The target is a CdiI immunity protein domain-containing protein from Actinoplanes, and the sequence used here may cover just one of its domains. The binding site combines a helical patch with neighboring loops, and the binder is a nanobody.

Target sequence: MDMSDLPEPLRARMAERDARSSMKVLQDFVARYLPEADGVEEMRADFLYTAGYNVSSLRQDLKAIEAVLAERPAAGVLSRLVAWEGNWVLDDPSDEGAARFLGELAQVLREVIGRAEAG

Starting nanobody: QVQLQESGGGLVQPGGSLRLSCAASGSSISDYVLGWYRQAPGKQRELVAAISSGGSTNYADSVKGRFTISRDNAKNTVYLQMNSLKPEDTAVYYCTAGLSSRNRIYWGQGTQVTVSS

Co-folded model of the target and the binder:
């Protein structure tokens, strides 16, 4: 579907709906992986394990991270997600620090997905 | 394992000041990221201020210029100096501590700050 052909109010409503769906996927991703890993290397191992039987879920997680970061959520949303839902300590716990961290996780996911698809 | 205990909350008039303290026990805080979060009635918990082990600080926009986070590693304590208080600062304030890039944020029990006439 070509979004540029839709009336502006409808495009805005559709984009808002898509952003809420990506946030739900991201929230589930954070809750699944962050509280269970003691550091990023353990989280990488968890991603590698998942890639062995369900790389499609990792692609969905990666897409959700990228979508949410692109929308720039309201103040407090990312900081709260990482700290509260993820129980994860950042040196910079602000929204900016959380966004950088999620970007780092996106890169780890790209690497894991790339390895799984190459082999 | 770290235990955190906040103190210094209370009732204050708009424009007033309070200093919150958070004493840590069980481990030295020297390597920890320390922070203050708050939760107002009916709202979600939000970051107020944080200070890294190296002393770098971060503040929510709503408190910049009015609140100051500081740490005293020798006393194993983190502080929040709150000046020019407003009714919208009314909340339970929670102290936090944790090692950077690890799971497990340690949380205090919270202390009530009420800004009202």
């Amino acid at each position: 579907m070509d979004m540029s052909d839709l009336p502006e109010p409808l495009r805005a409503r559709m984009a808002e709906r898509d952003a809420r769906s990506s946030m739900k996927v991201l929230q589930d991703f954070v809750a699944r992986y962050l509280p269970e890993a003691d550091g990023v290397e353990e989280m990488r191992a968890d991603f590698l394990y998942t890639a062995g039987y369900n790389v499609s879920s990792l692609r969905q997680d990666l897409k959700a991270i990228e979508a949410v970061l692109a929308e720039r959520p309201a103040a407090g949303v990312l900081s709260r997600l990482v700290a509260w839902e993820g129980n994860w300590v950042l040196d910079d716990p602000s929204d900016e620090g959380a966004a950088r961290f999620l970007g780092e996780l996106a890169q780890v996911l790209r690497e894991v997905i790339g390895r799984a698809e190459a082999g | 394992q770290v235990q955190l205990q906040e103190s210094g909350g209370g009732l204050v008039q708009p424009g007033g000041s309070l200093r919150l303290s958070c004493a840590a026990s069980g481990s030295s805080i020297s390597d920890y990221v320390l922070g203050w979060y708050r939760q107002a009635p009916g709202k979600q918990r939000e970051l107020v201020a944080a200070i890294s082990s190296g002393g770098s600080t971060n503040y929510a926009d709503s408190v910049k210029g009015r609140f100051t986070i500081s740490r005293d590693n020798a006393k194993n304590t983190v502080y929040l100096q709150m000046n020019s208080l407003k009714p919208e600062d009314t909340a339970v304030y929670y102290c936090t501590a944790g090692l950077s890039s690890r799971n497990r944020i340690y949380w205090g029990q919270g202390t009530q700050v009420t800004v009202s006439s």

Residues are numbered sequentially along each chain, with no antibody numbering scheme. On the target, the helical patch holds S79, R80, A83 and W84, while the loops supply A37 to G39 and N87 to S94. The starting nanobody lays its CDR3 along target N87 to V89 and reaches over to D38. Its CDR1 and CDR2 meet the stretch from V89 to P93, and framework residues rest against R80, W84, P93 and S94.

All structures and binding outcomes here are computational estimates, and none has been measured. Each mutant is built on and compared with the reference, the best design so far. Replacements always refer to the nanobody.

Problem: What does R102Y+R104W in CDR3 do to the starting design?

Solution: Computed binding goes down sharply, and no reliable pose emerges. In the reference, nanobody R102 forms a salt bridge with target D38, and the backbones of R102 and R104 hydrogen-bond to target V89 and N87, respectively. Trading charged, flexible side chains for aromatic rings removes the salt bridge and may crowd the loop, though either replacement could be responsible.

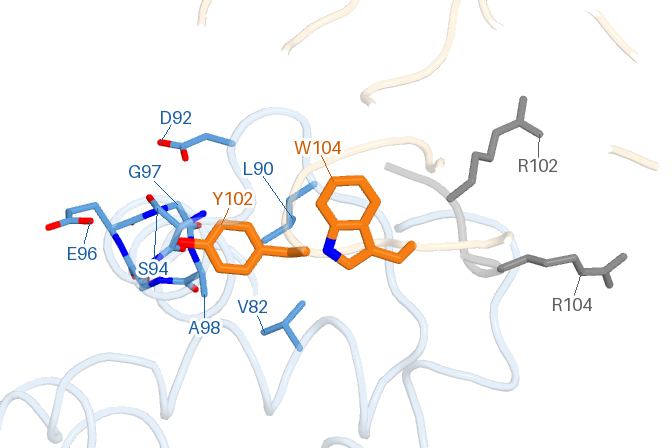
R102Y+R104W laid onto the reference pose near target V82, L90 and D92, with old side chains in gray, new ones in orange and target residues in blue. These views use one predicted model apiece and draw its polar contacts as dashes; the text goes by what most predictions agree on, which may be fewer bonds.

Problem: How does R104K fare?

Solution: This mutant is a better predicted binder and becomes the reference. Lysine keeps the positive charge and the backbone hydrogen bond to target N87, while next door, nanobody N103 gains packing against target A37. The slimmer side chain may let the loop settle, but the contacts say little more.

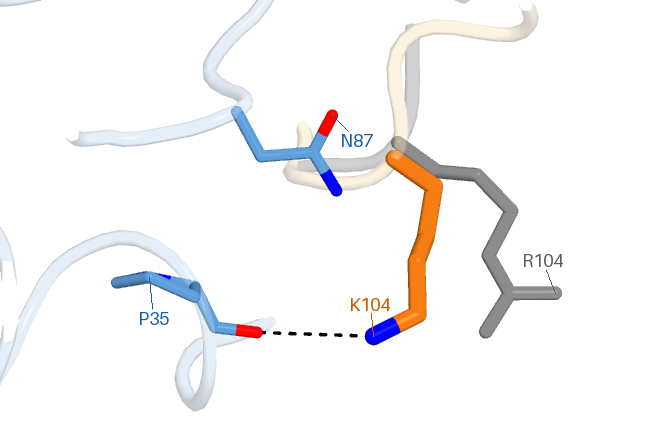
R104K with target P35 and N87.

Problem: What happens with N103H in CDR3?

Solution: Predicted binding falls a long way, so the reference stands. Nanobody N103 hydrogen-bonds to the backbone of target P35 and A37 and packs against both, as well as W88. Histidine gives up the bond to P35 and the packing on A37, and nanobody R102 stops packing against target D38. With the loop in this arrangement, the ring seems to fit less well than the amide.

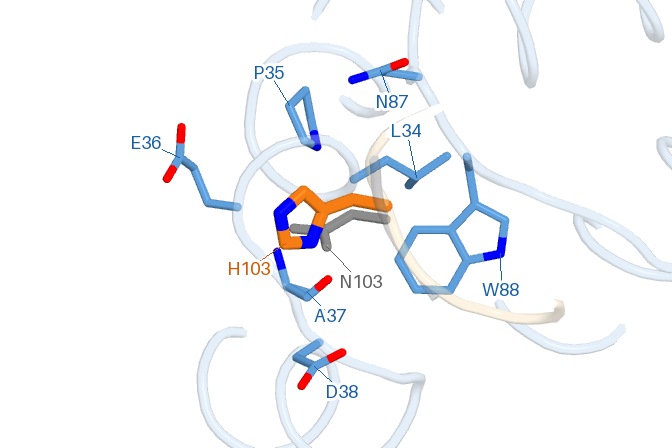
N103H with target P35, A37, D38 and W88.

Problem: And S100T+N103H together?

Solution: Computed binding goes up substantially, and the pair is carried forward. Nanobody T100 packs against target D91, which serine only brushed. H103 now sits against target D38, G39 and W88, hydrogen-bonding to the D38 backbone and pairing its own backbone with V89. Framework W107 gains contacts with target A83 and N87. These changes outweigh the loss of the R102 salt bridge to target D38 and the S101 backbone bond to V89.

Only S100T separates this mutant from the previous one, so threonine makes the difference when histidine is present. Its branched side chain may favor a loop shape that seats the ring differently.

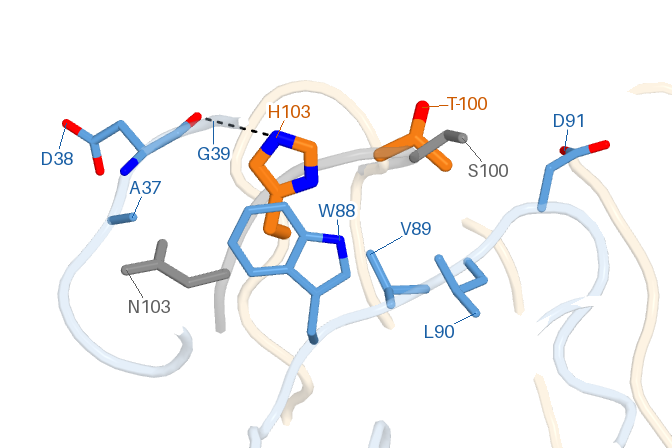
S100T+N103H with target D38, G39, W88, V89 and D91.

Problem: Where does A50Y+I105D lead?

Solution: It gives a far poorer predicted binder with no dependable pose, and is dropped. In CDR2, the small A50 rests on target P93. In CDR3, I105 nestles among target A83, N87, W88 and V89, with its backbone bonded to N87. Tyrosine could crowd the first spot, and aspartate would bring a charge into the largely nonpolar second one.

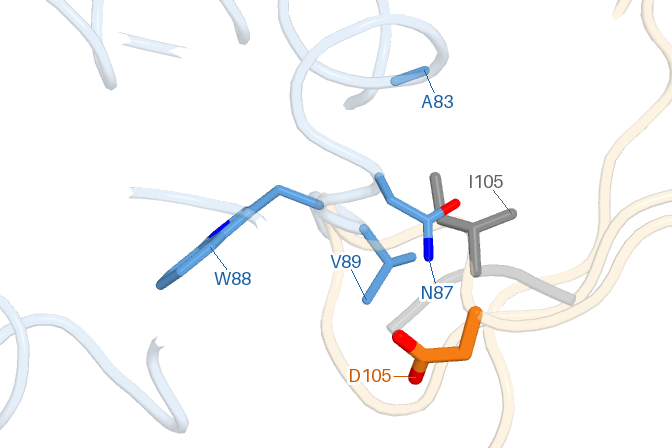
I105D laid onto the reference pose, with target A83, N87, W88 and V89.

Problem: What is the effect of Y32N+L99T?

Solution: Computed binding goes up, making this the new reference. Position 32 in CDR1 has no lasting contact with the target before or after, and position 99 in CDR3 only grazes target V89. The visible change is at nanobody H103, which leaves target D38 and G39 and gains a hydrogen bond to the V89 backbone. The smaller polar residues probably act indirectly through loop shape, and their contributions cannot be separated.

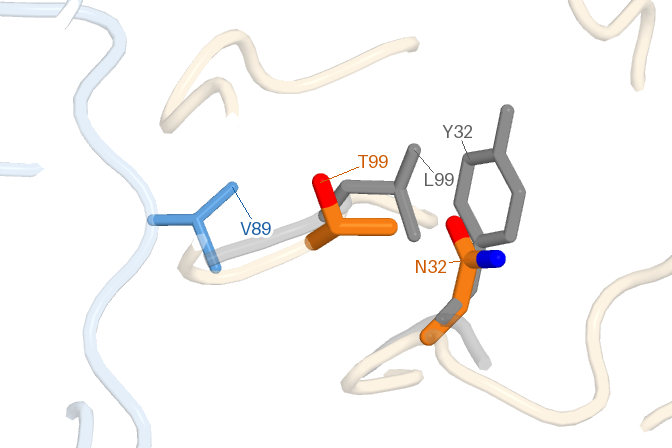
Y32N+L99T with target V89.

Problem: How does CDR3 respond to K104S+I105L?

Solution: Predicted binding drops steeply, and the reference is kept. Serine, like lysine, makes only glancing contact with target N87 and V89. Leucine preserves the backbone bonds to N87 but loses isoleucine's packing against W88. The framework gains a Q44 hydrogen bond to target R80 and W107 packing on A83, without rescuing the mutant. The altered branching at 105 or the lost charge at 104 could be to blame.

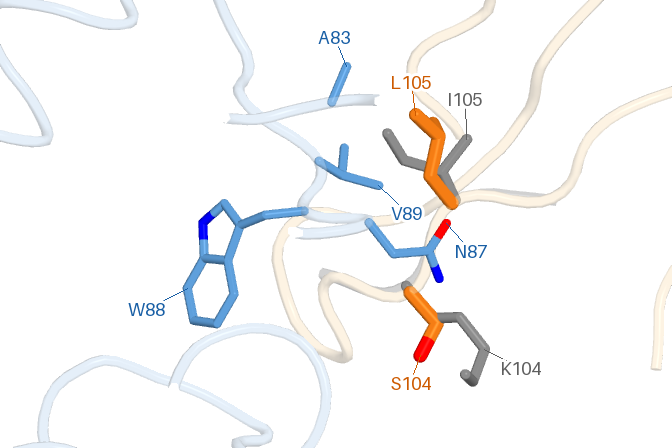
K104S+I105L with target A83, N87, W88 and V89.

Problem: What about V33Y in CDR1?

Solution: The mutant is a much poorer predicted binder and is set aside. Valine packs against target V89, and tyrosine keeps that contact while also reaching D91. Nanobody W107 picks up packing on target A83 too. These contacts do not explain the decline, though a large ring might strain the fit between the loops.

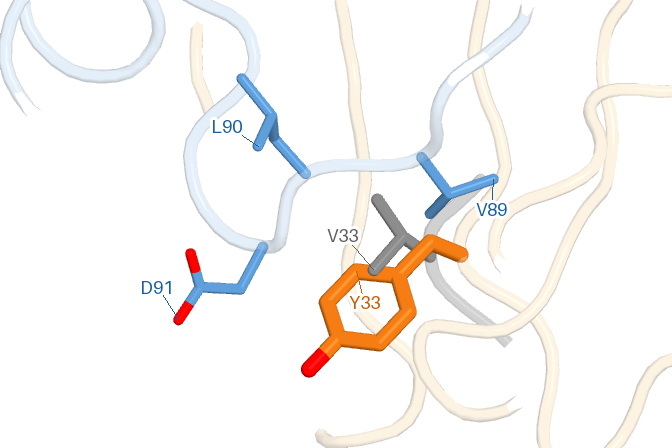
V33Y with target V89, L90 and D91.

Problem: What comes of the reversion H103N?

Solution: Computed binding goes down, so histidine stays. Asparagine still packs against target W88 and pairs its backbone with V89. However, it trades histidine's hydrogen bond to W88 and its additional bond to the V89 backbone for one to the G39 backbone. Asparagine was preferred when the nanobody had S100, so the better choice at 103 appears to depend on the surrounding loop.

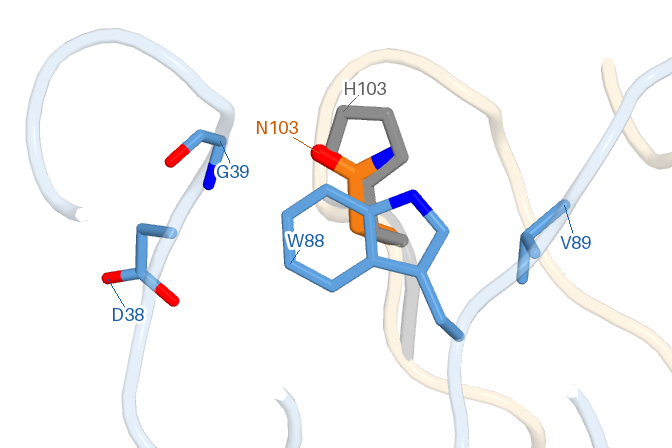
H103N with target D38, G39, W88 and V89.

Problem: How does G98L+T100D compare with the reference?

Solution: It is far worse in predicted binding, cannot be placed with confidence, and is discarded. Nanobody G98 lies just within reach of target V89, and T100 packs against D91. Leucine adds bulk where there was no side chain, while aspartate would set one negative charge beside another. Either could unsettle CDR3.

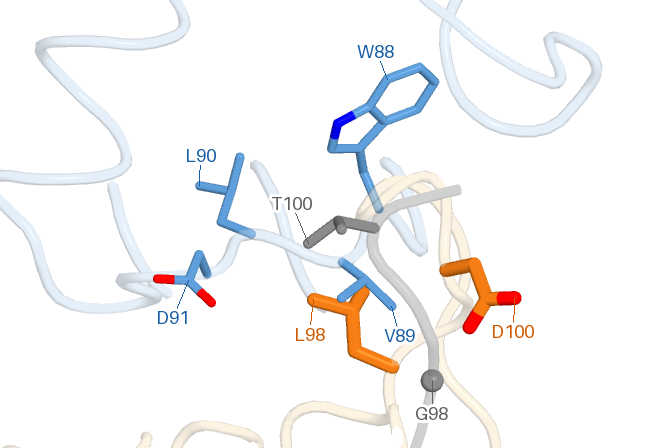
G98L+T100D laid onto the reference pose, with target W88, V89, L90 and D91.

Problem: What does V33P+T99E change?

Solution: This is a poorer predicted binder, leaving the reference in place. Proline packs against target V89 as valine did, and glutamate remains at the fringe of that residue. Elsewhere, CDR3 shifts its contacts: R102 packs on target D38, and K104 bonds to the L34 and P35 backbone. Meanwhile, T100 leaves target D91, and H103 loses its bond to W88 and its additional bond to V89. That seems an unfavorable exchange, whichever replacement drives it.

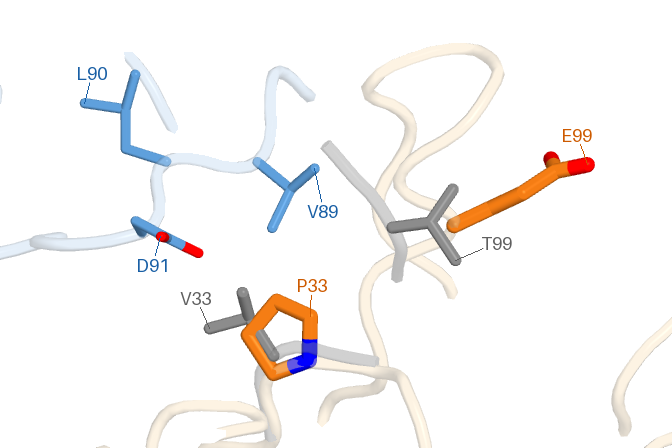
V33P+T99E with target V89, L90 and D91.

Problem: What follows from T100G+H103D?

Solution: Computed binding plunges and the pose becomes uncertain, so neither replacement is kept. Glycine removes the side chain that packed against target D91 and makes the loop more flexible. Aspartate removes the ring that met target W88 and would put a negative charge near D38. Both are plausible costs.

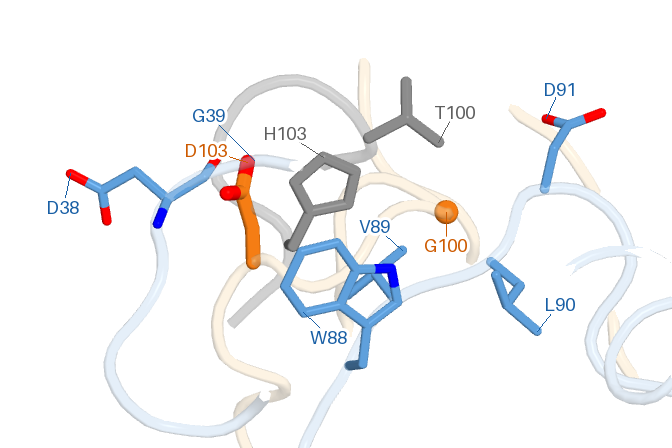
T100G+H103D laid onto the reference pose, with target D38, W88, V89 and D91.

Problem: How does the nanobody do with A50I+R102Y?

Solution: Predicted binding is much weaker, with no trustworthy pose, and the reference holds. Isoleucine may be too large where A50 meets target P93. Nanobody R102 now only skims target A37 and D38, so there is no salt bridge to lose. Larger residues at 50 and tyrosine at 102 have both appeared in earlier setbacks, but never on their own.

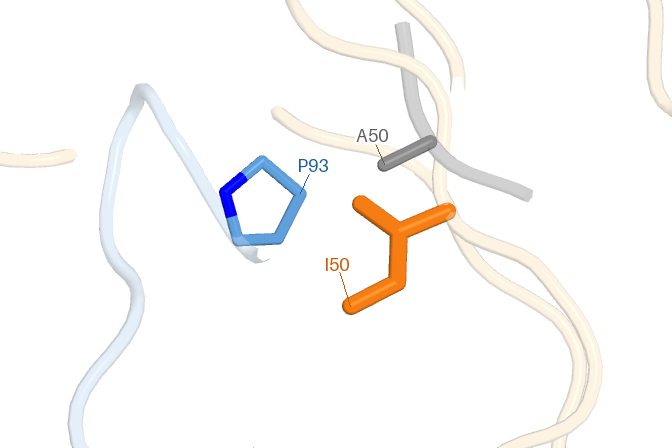
A50I with target P93.

Problem: What is the result of G98E+T99I?

Solution: The pair makes a far poorer predicted binder without a settled pose, and is left behind. Both original CDR3 residues have only slight contact with target V89. With so little direct contact at stake, a disturbed loop shape is a reasonable guess.

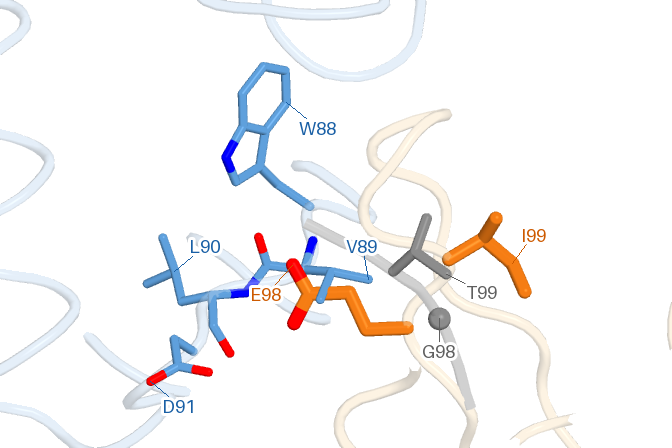
G98E+T99I laid onto the reference pose, with target W88, V89, L90 and D91.

Problem: How about N58H+I105P?

Solution: Computed binding goes down heavily, no convincing pose is found, and the reference is unchanged. In CDR2, N58 hydrogen-bonds to target D92, a geometry histidine may not reproduce. At 105, proline lacks a backbone NH, which could disrupt bonding to target N87, and it would also reshape the packing against A83, W88 and V89.

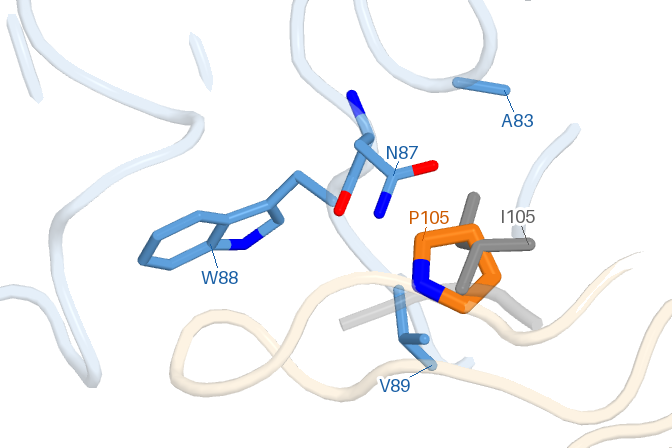
I105P laid onto the reference pose, with target A83, N87, W88 and V89.

Problem: What does G98L do alone?

Solution: By itself it causes a large fall in predicted binding and leaves the pose unresolved, so glycine remains. Since G98 hardly meets target V89, its value probably lies in its small size or in the backbone angles it allows. This replacement could also account for the G98L+T100D result, leaving the effect of T100D unknown.

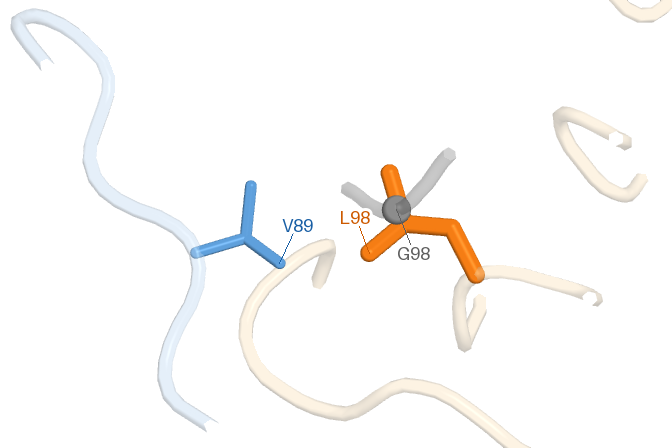
G98L with target V89.

Problem: What happens with S52Y+G98M?

Solution: The mutant is a much poorer predicted binder with no clear pose, and is not retained. S52 in CDR2 sits at the edge of target D91, where tyrosine might crowd the interface. Yet methionine at 98 fits the pattern of leucine and glutamate there, so S52Y need not be the cause.

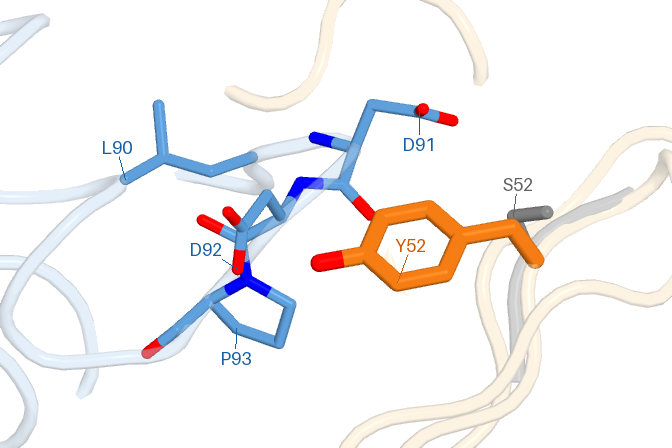
S52Y laid onto the reference pose, with target L90, D91, D92 and P93.

Problem: What does T99S do to CDR3?

Solution: Computed binding is essentially unchanged, and the reference keeps threonine. Both residues only brush target V89. The methyl group of threonine appears to matter little here.

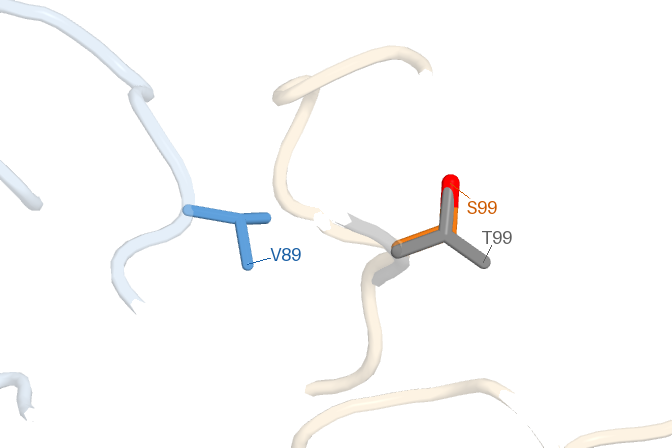
T99S with target V89.

Problem: How does V33P+S56G turn out?

Solution: Predicted binding declines sharply, the pose is unreliable, and the reference stays. Nanobody V33 packs against target V89, whereas S56 in CDR2 has no persistent contact. Proline restricts one loop and glycine loosens another. Because V33P+T99E kept a pose and lost less, proline alone may not explain the size of this drop.

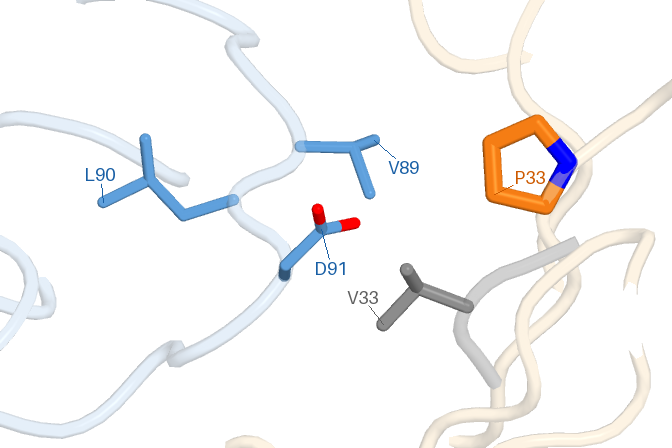
V33P with target V89, L90 and D91.

The best design overall carries Y32N+L99T+S100T+N103H+R104K. It is a far better predicted binder than the starting nanobody, and its interface is modelled with confidence.

Final nanobody: QVQLQESGGGLVQPGGSLRLSCAASGSSISDNVLGWYRQAPGKQRELVAAISSGGSTNYADSVKGRFTISRDNAKNTVYLQMNSLKPEDTAVYYCTAGTTSRHKIYWGQGTQVTVSS

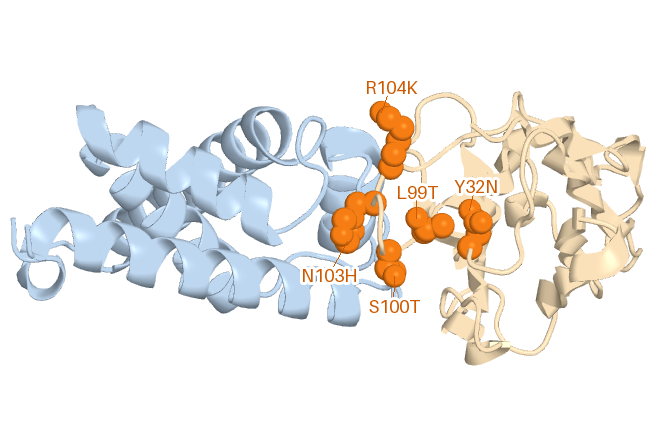
The whole final complex, with the target in pale blue, the nanobody in pale orange and side chains that differ from the start as orange spheres.

The predictions favor a nanobody whose CDR3 follows target N87 to D91 closely. Isoleucine at 105 packs among target A83, N87, W88 and V89 while its backbone bonds to N87. Histidine at 103 engages target W88 and the V89 backbone, and is favored in the company of threonine at 100, which packs on D91. Glycine is preferred at 98, a small polar residue serves at 99, and lysine does better than arginine at 104. A salt bridge to target D38 appears dispensable.

Around that loop, the favored design keeps a compact V33 on target V89, A50 and L47 on P93, and an N58 hydrogen bond to D92. The framework covers the helical patch, with Y37 on target A83, Q44 on R80, and R45 and W107 on W84, while W107 also bonds to N87.

The clearest things to avoid in the predictions are leucine at 98, tyrosine at 33, and histidine at 103 alongside serine at 100. Other side chains at 98, proline at 33, bulk at 50 or 52, tyrosine at 102, acidic residues at 100 or 103, and any departure from I105 also look risky, though that evidence comes only from paired replacements.